Profilin, an actin-binding protein, posed a problem of mixed chemistry at this site: hydrophobic side chains lay exposed on its β-strands, bordered by arginines and lysines. A binder had to cover the greasy patch while accommodating the positive charges around it.

Target sequence: MSWNTYVENLENTSGVTKAAIYGLDGSPWAASQGWTATPKQIQDIVKAFADPSSLRASGIWLGEDKYFFLSSDSEVMRGKKGQNGVHICKTKSAIIIGYYEDPIQPGQCAKEVENVAEYLKGQNY

Starting binder, a 64-residue helical miniprotein: MSARELGEERYEEFVREFGKYLTEEQKKYLAEEVVKAMEKVEKEGAPVDEMFNEIDRAMDKVLQ

Predicted structure:
């Protein structure tokens, strides 16, 4: 299955409006049309999984959009902008991002993105 | 800046953006959790990182 197929599958769920997958160095593996996040922004997100202090202060930036940093643990990070938001999962080799728009609930997006992350972990990613 | 000032600033920033989506009960819950987290630093010597994690969890809960 190609990386583009993972993004397409996410986009086709009721829980995810756009999606993207990156290597931990910020290299784009796949992204929805119109997704403009930069490698630097992804690198900052990867770093924040170990220490969120910088993103807690600055927000989570993806392209031109700033998401209020809500929470993170070693594998999951959440952000919100108004009623839209992002759910970000980290594996040992990848960052998986799901973006959702109102009226999609955060938990709907979380489930879809976490399912992909768990599958990739099972494939040693 | 003190732990209290940092916690209060985080709370105020959150309420400024998201307060209009919260019920009065959710605002009360969040305020109480923020005070408890700040008091753990001031009264019990808890790490400031733990204060932020507790505040962030409460914020996440009221927006779910």
């Amino acid at each position: 299955m190609s990386w583009n197929t993972y993004v397409e599958n996410l986009e086709n769920t009721s829980g995810v409006t756009k999606a993207a997958i990156y290597g931990l160095d910020g290299s784009p593996w796949a992204a929805s049309q119109g997704w403009t996040a930069t490698p630097k922004q992804i690198q900052d997100i990867v770093k924040a999984f170990a220490d969120p202090s910088s993103l807690r202060a600055s927000g989570i930036w993806l392209g031109e959009d700033k998401y209020f940093f809500l929470s993170s643990d070693s594998e999951v990070m959440r952000g919100k902008k108004g009623q839209n938001g992002v759910h970000i999962c980290k594996t040992k080799s990848a960052i998986i991002i799901g973006y959702y728009e109102d009226p999609i609930q955060p938990g709907q997006c979380a489930k879809e993105v976490e399912n992909v992350a768990e599958y990739l972990k099972g494939q040693n990613y | 800046m003190s732990a209290r000032e940092l916690g209060e600033e985080r709370y105020e920033e959150f309420v400024r953006e998201f307060g209009k989506y919260l019920t009065e009960e959710q605002k009360k819950y969040l305020a109480e959790e923020v005070v408890k987290a700040m008091e753990k630093v001031e009264k019990e010597g808890a790490p400031v990182d733990e204060m932020f994690n507790e505040i962030d969890r409460a914020m996440d809960k009221v927006l779910q």

All structures and changes in binding came from a model that predicts and rates interfaces, and nothing was measured at the bench. Every mutation was made in the binder, and each mutant was compared with the incumbent, the best design up to then.

The first mutant had tryptophan in place of Phe14 and aspartate in place of Phe18. Both helix 1 rings had rested on target Phe68, with Phe14 also reaching profilin's Leu70 and Phe18 its Lys80 and Gly82. Predicted binding was far weaker. The model could not place the binder reliably, perhaps because a charge or a larger ring fitted the patch poorly.

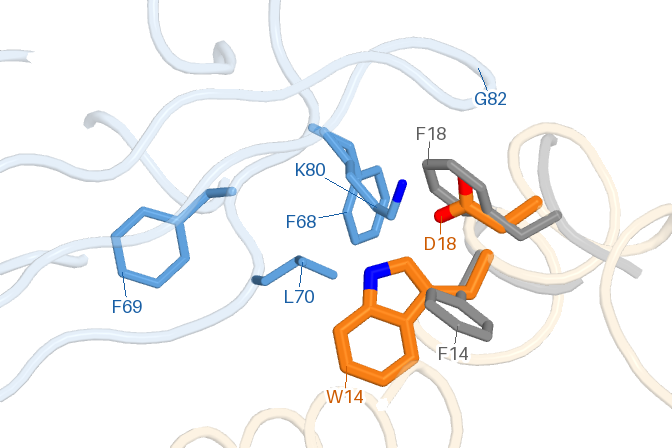
Tryptophan in place of Phe14 and aspartate in place of Phe18, overlaid on the earlier pose near target Phe68, Leu70 and Lys80, with old side chains gray, new ones orange and target residues blue. Here and below, any dashes link polar atoms that lie close in one sampled model; some don't hold up in repeat predictions, and the text doesn't count them.

The second combined lysine in place of Arg10, asparagine in place of Phe18 and serine in place of Pro47. Arg10, in helix 1, had touched target Arg56 and Phe68 and hydrogen-bonded to the target's Phe69 backbone, while the loop proline had no lasting contact. It ranked far lower, with no dependable binding mode. The two interface mutations were the likelier causes.

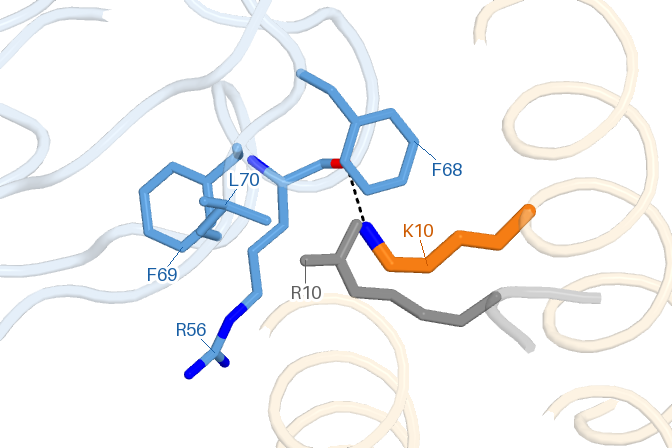
Lysine in place of Arg10, near target Arg56, Phe68 and Phe69.

Next came glutamate in place of Asp56, a helix 3 residue that formed a salt bridge with target Arg56 and lay against target Leu70 and Ser71. The mutation was predicted to be beneficial and was kept. Glutamate had the same partners, and a few contacts elsewhere lapsed, so the contacts did not explain the gain. The extra methylene may have eased the salt bridge's geometry.

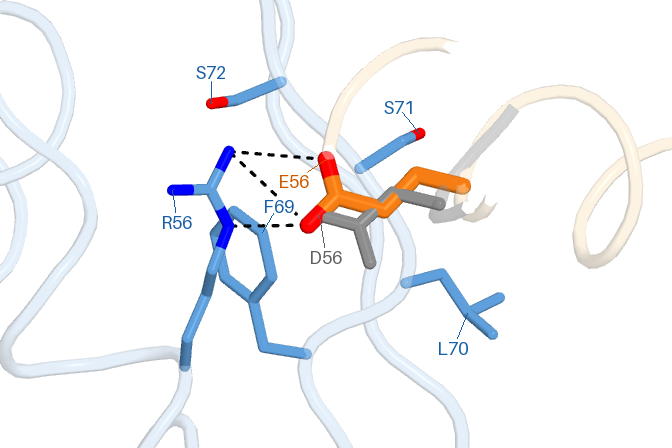
Glutamate in place of Asp56, near target Arg56, Leu70 and Ser71.

Methionine in place of Phe14 was tried with asparagine in place of Asp60 and isoleucine in place of Gln64. Asp60, in helix 3, had hydrogen-bonded to target Ser71 and paired with target Arg78, and the terminal Gln64 had grazed target Gln105 and Pro106. This mutant ranked lower. Isoleucine met target Leu70, Arg78 and Pro106, but asparagine lost the salt bridge and methionine hardly reached target Phe68. Poorer central packing may have outweighed the new contacts at the edge.

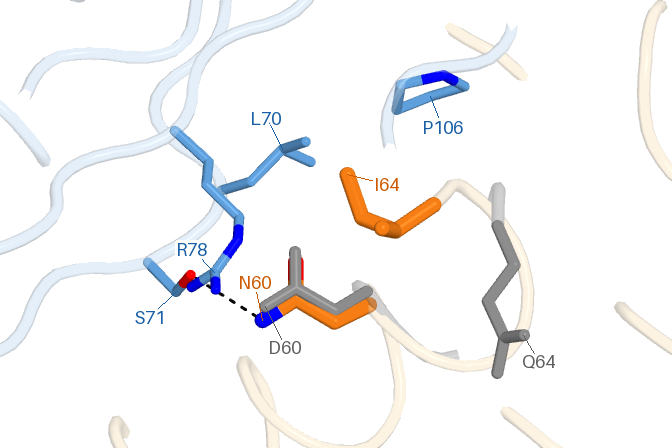
Asparagine in place of Asp60 and isoleucine in place of Gln64, near target Leu70, Ser71, Arg78 and Pro106.

The fifth mutant carried asparagine in place of Phe14, tyrosine in place of Asn53 and isoleucine in place of Gln64. Asn53, in helix 3, had only brushed target Arg56. By the model, this design was much less likely to bind. No clear pose emerged, plausibly because a small amide could not cover target Phe68 and Leu70 as the ring had.

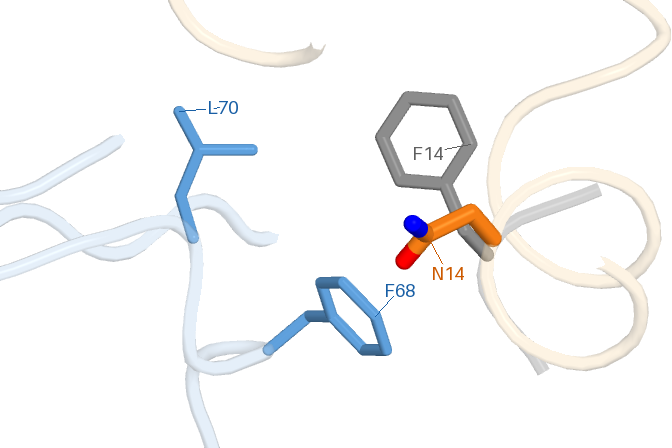
Asparagine in place of Phe14, near target Phe68 and Leu70.

Asparagine in place of Tyr21, which had leaned from helix 1 onto target Gly82 and Gln83, came with aspartate in place of Asn53 and tryptophan in place of Asp60. Predicted binding was weaker. Aspartate paired with target Arg56, and tryptophan traded polar bonds for packing against target Arg78 and Pro106, while asparagine scarcely reached target Gln83. Uncovering that loop may have cost more than the new contacts repaid.

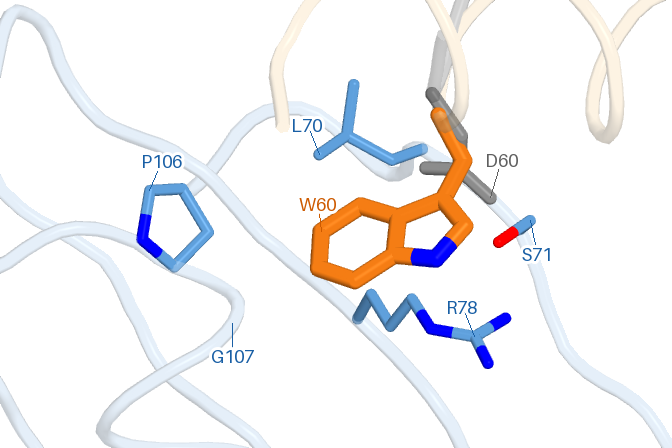
Tryptophan in place of Asp60, near target Ser71, Arg78 and Pro106.

Isoleucine in place of Phe18 and aspartate in place of Glu56 altered both a ring on target Phe68 and the partner of target Arg56. Together they were predicted to be strongly deleterious, and the binder's position became uncertain. Aspartate had supported a pose in the starting design, which suggested that the branched isoleucine stood in poorly for a flat ring.

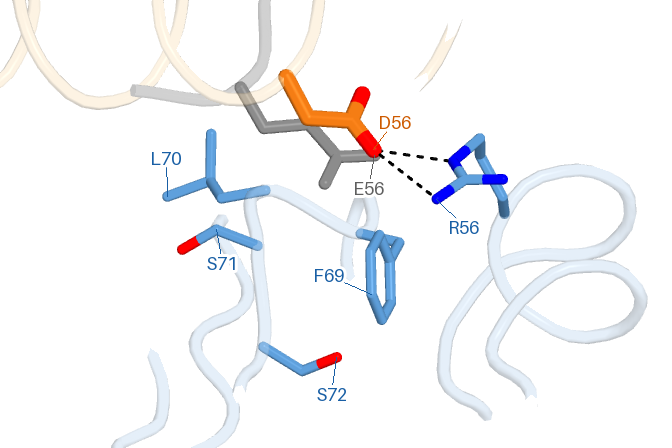
Aspartate in place of Glu56, near target Arg56, Leu70 and Ser71.

The eighth mutant had arginine in place of Glu13, in helix 1, and lysine in place of Asn53. The old residues had only skimmed target Phe68 and Arg56, respectively. It ranked higher and became the incumbent. Arginine hydrogen-bonded to the backbone of target Arg56 and Ala57, and lysine to that of target Ser72. Long donors reaching the backbone apparently compensated for bringing lysine near the positive target Arg56, though neither mutation could be credited alone.

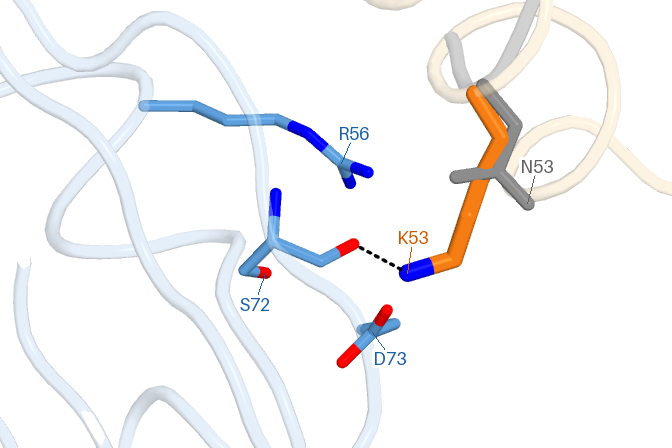
Lysine in place of Asn53, near target Arg56, Ser72 and Asp73.

Leucine in place of Tyr21, tryptophan in place of Phe52 and isoleucine in place of Glu56 followed. The tyrosine had touched target Gln83, and both helix 3 residues had engaged target Arg56. Predicted binding was much weaker, and the model settled on no reliable arrangement. Removing a counter-charge to that arginine was one plausible cause.

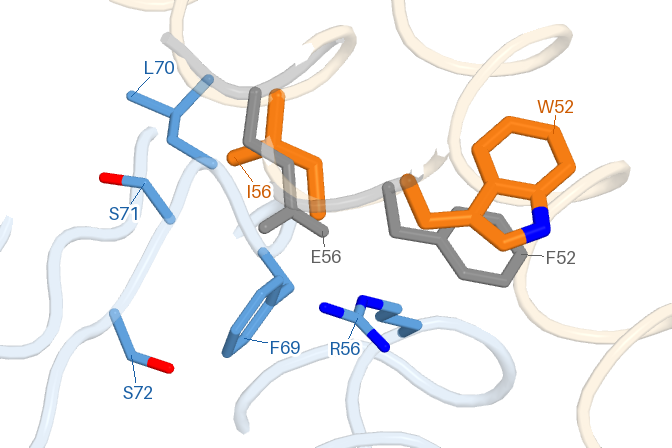
Isoleucine in place of Glu56 and tryptophan in place of Phe52, overlaid on the earlier pose near target Arg56, Leu70 and Ser71.

Aspartate in place of Glu56 and glutamate in place of Asp60 exchanged the acids facing target Arg56 and Arg78. The mutant ranked far lower. Both salt bridges survived, but binder Asp49 lost its own bridge to target Arg56, and binder Phe14 left target Leu70. Side-chain length seemed to matter even at constant charge.

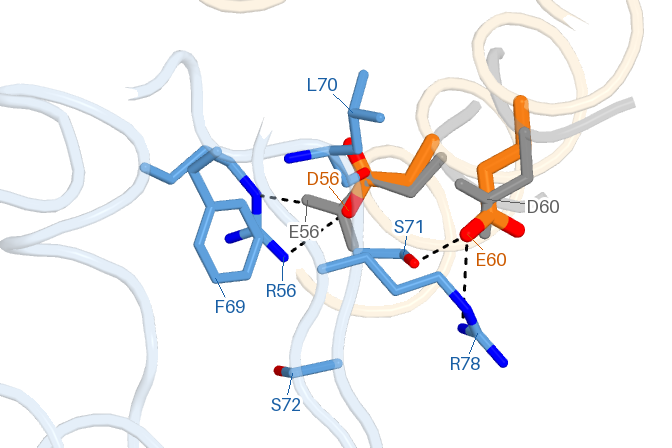
Aspartate in place of Glu56 and glutamate in place of Asp60, near target Arg56, Ser71 and Arg78.

Isoleucine in place of Arg10, the donor to the target's Phe69 backbone, was paired with leucine in place of Met59, which had covered target Phe68 and Leu70 from helix 3. The model judged binding much less likely. The binder adopted a different pose, with isoleucine on target Leu70 and the new leucine only grazing it. The backbone bond, methionine's flexible reach, or both may have held the earlier orientation.

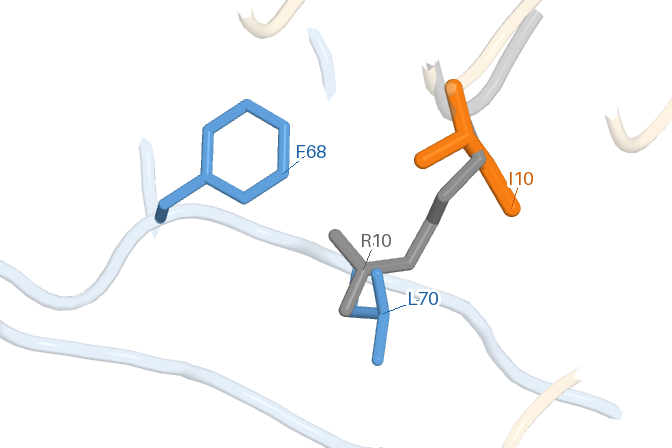
Isoleucine in place of Arg10, with the old binder overlaid on the new pose, near target Phe68 and Leu70.

The twelfth mutant had serine in place of Arg13, glutamate in place of Tyr21 and tyrosine in place of Leu63, a helix 3 residue lying against target Leu70 and Lys80. The set was predicted to be strongly deleterious. Tyrosine kept those partners, but serine touched target Phe68 without arginine's backbone bonds, glutamate made little contact with target Gly82 and Gln83, and binder Phe18 lost target Gly82. A loosened helix 1 was the likely explanation.

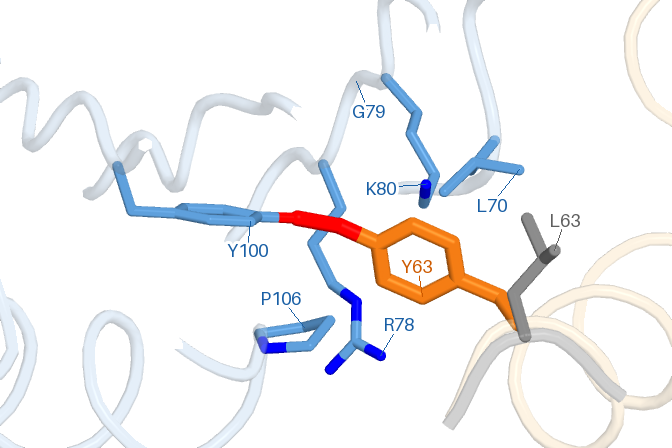
Tyrosine in place of Leu63, near target Leu70, Arg78 and Lys80.

Glutamine in place of Arg10, isoleucine in place of Arg13 and aspartate in place of Phe14 changed two donors to the target backbone and a ring on the hydrophobic patch. This mutant ranked far lower and could not be placed with confidence. Burying a carboxylate against target Phe68 and Leu70 was probably costly, as losing the arginines may also have been.

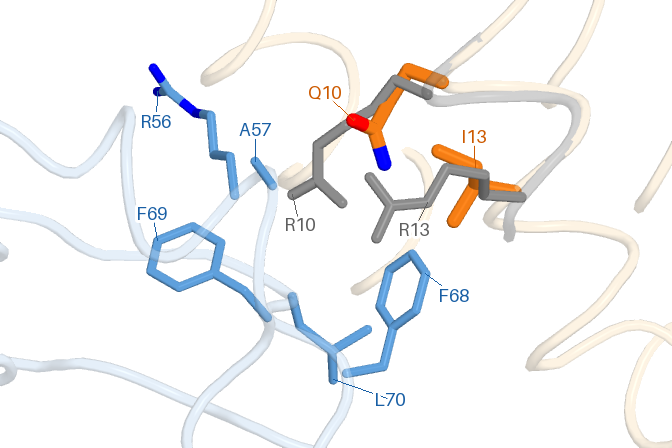
Glutamine in place of Arg10 and isoleucine in place of Arg13, overlaid on the earlier pose near target Arg56, Ala57 and Phe69.

Another mutant brought methionine in place of Val15, glutamine in place of Val35 and valine in place of Asp60. The old valines, in helices 1 and 2, had no consistent target contact, whereas Asp60 engaged target Ser71 and Arg78. Predicted binding was stronger, and all three mutations were carried forward. Val60 lay against target Arg78 without the former polar bonds, the other two stayed off the interface, and binder Arg13 lost its bond to target Arg56. The contacts offered no clear reason, though valine may have been cheaper to desolvate.

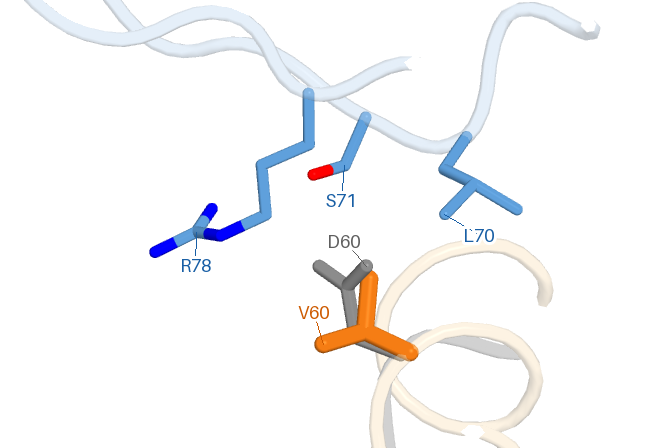
Valine in place of Asp60, near target Leu70, Ser71 and Arg78.

Glutamine in place of Glu56, the salt-bridge partner of target Arg56, was tested alone. Predicted binding was far weaker. The pose shifted: glutamine touched target Arg56 and Phe68 and bonded to the target's Phe69 backbone, while binder Arg10 lost its backbone bonds. Since the two side chains are similar in size, the negative charge appeared to be what mattered.

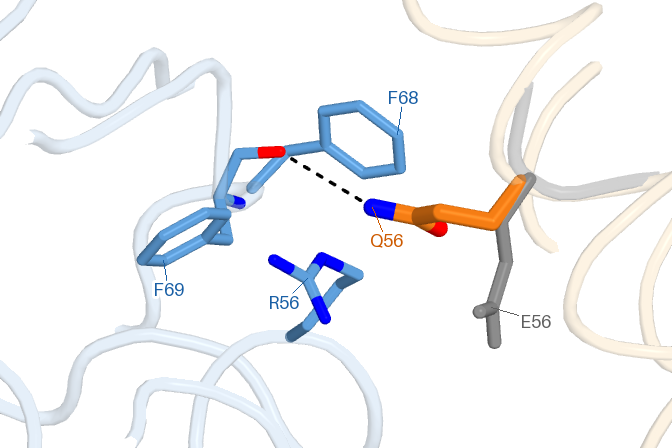
Glutamine in place of Glu56, with the old binder overlaid on the new pose, near target Arg56, Phe68 and Phe69.

Lysine in place of Arg13 changed the donor to the target's Ala57 backbone. It was predicted to be roughly neutral, and the incumbent stayed. Lysine only brushed target Ala57 and Phe68, while binder Arg10 gained contact with target Phe68. The lost hydrogen bond was presumably either minor or compensated.

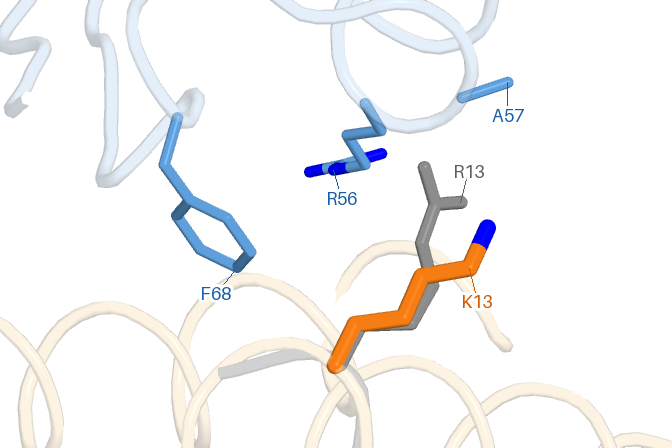
Lysine in place of Arg13, near target Arg56, Ala57 and Phe68.

The best design was the fourteenth mutant, which had acquired Arg13, Met15, Gln35, Lys53, Glu56 and Val60. It ranked far higher than the start, and its interface was confidently predicted.

Final sequence: MSARELGEERYERFMREFGKYLTEEQKKYLAEEVQKAMEKVEKEGAPVDEMFKEIERAMVKVLQ

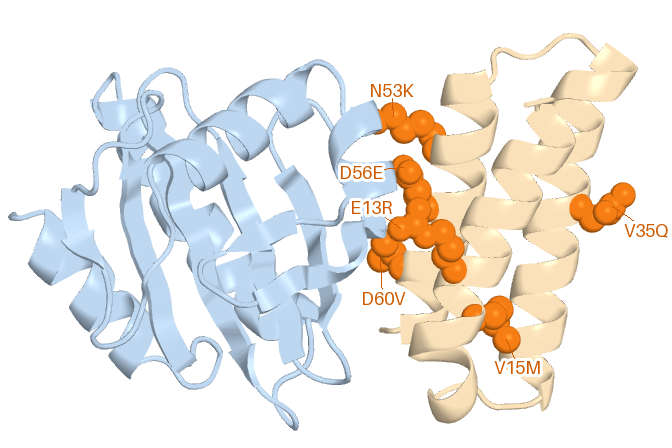
The whole final complex, with profilin pale blue, the binder pale orange and side chains that differ from the start as orange spheres.

The predictions favored a binder with aromatic Phe14 and Phe18 over the target's Phe68 and Leu70 patch, flanked by hydrophobic Met59 and Leu63, with Tyr21 on the target's Gly82–Gln83 loop. That evidence came from combined mutations. The clearest single preference was glutamate at binder position 56, where both charge and length seemed to count. It met target Arg56 alongside binder Asp49 and Phe52. Around this core, the model favored long basic side chains at binder positions 10, 13 and 53, within reach of the target backbone, and lysine served about as well as arginine at 13. Binder position 60 did not need an acid, as valine was accommodated against target Arg78. The changes to avoid, by these predictions, were polar replacements for the helix 1 aromatics and a shorter or uncharged side chain at binder position 56.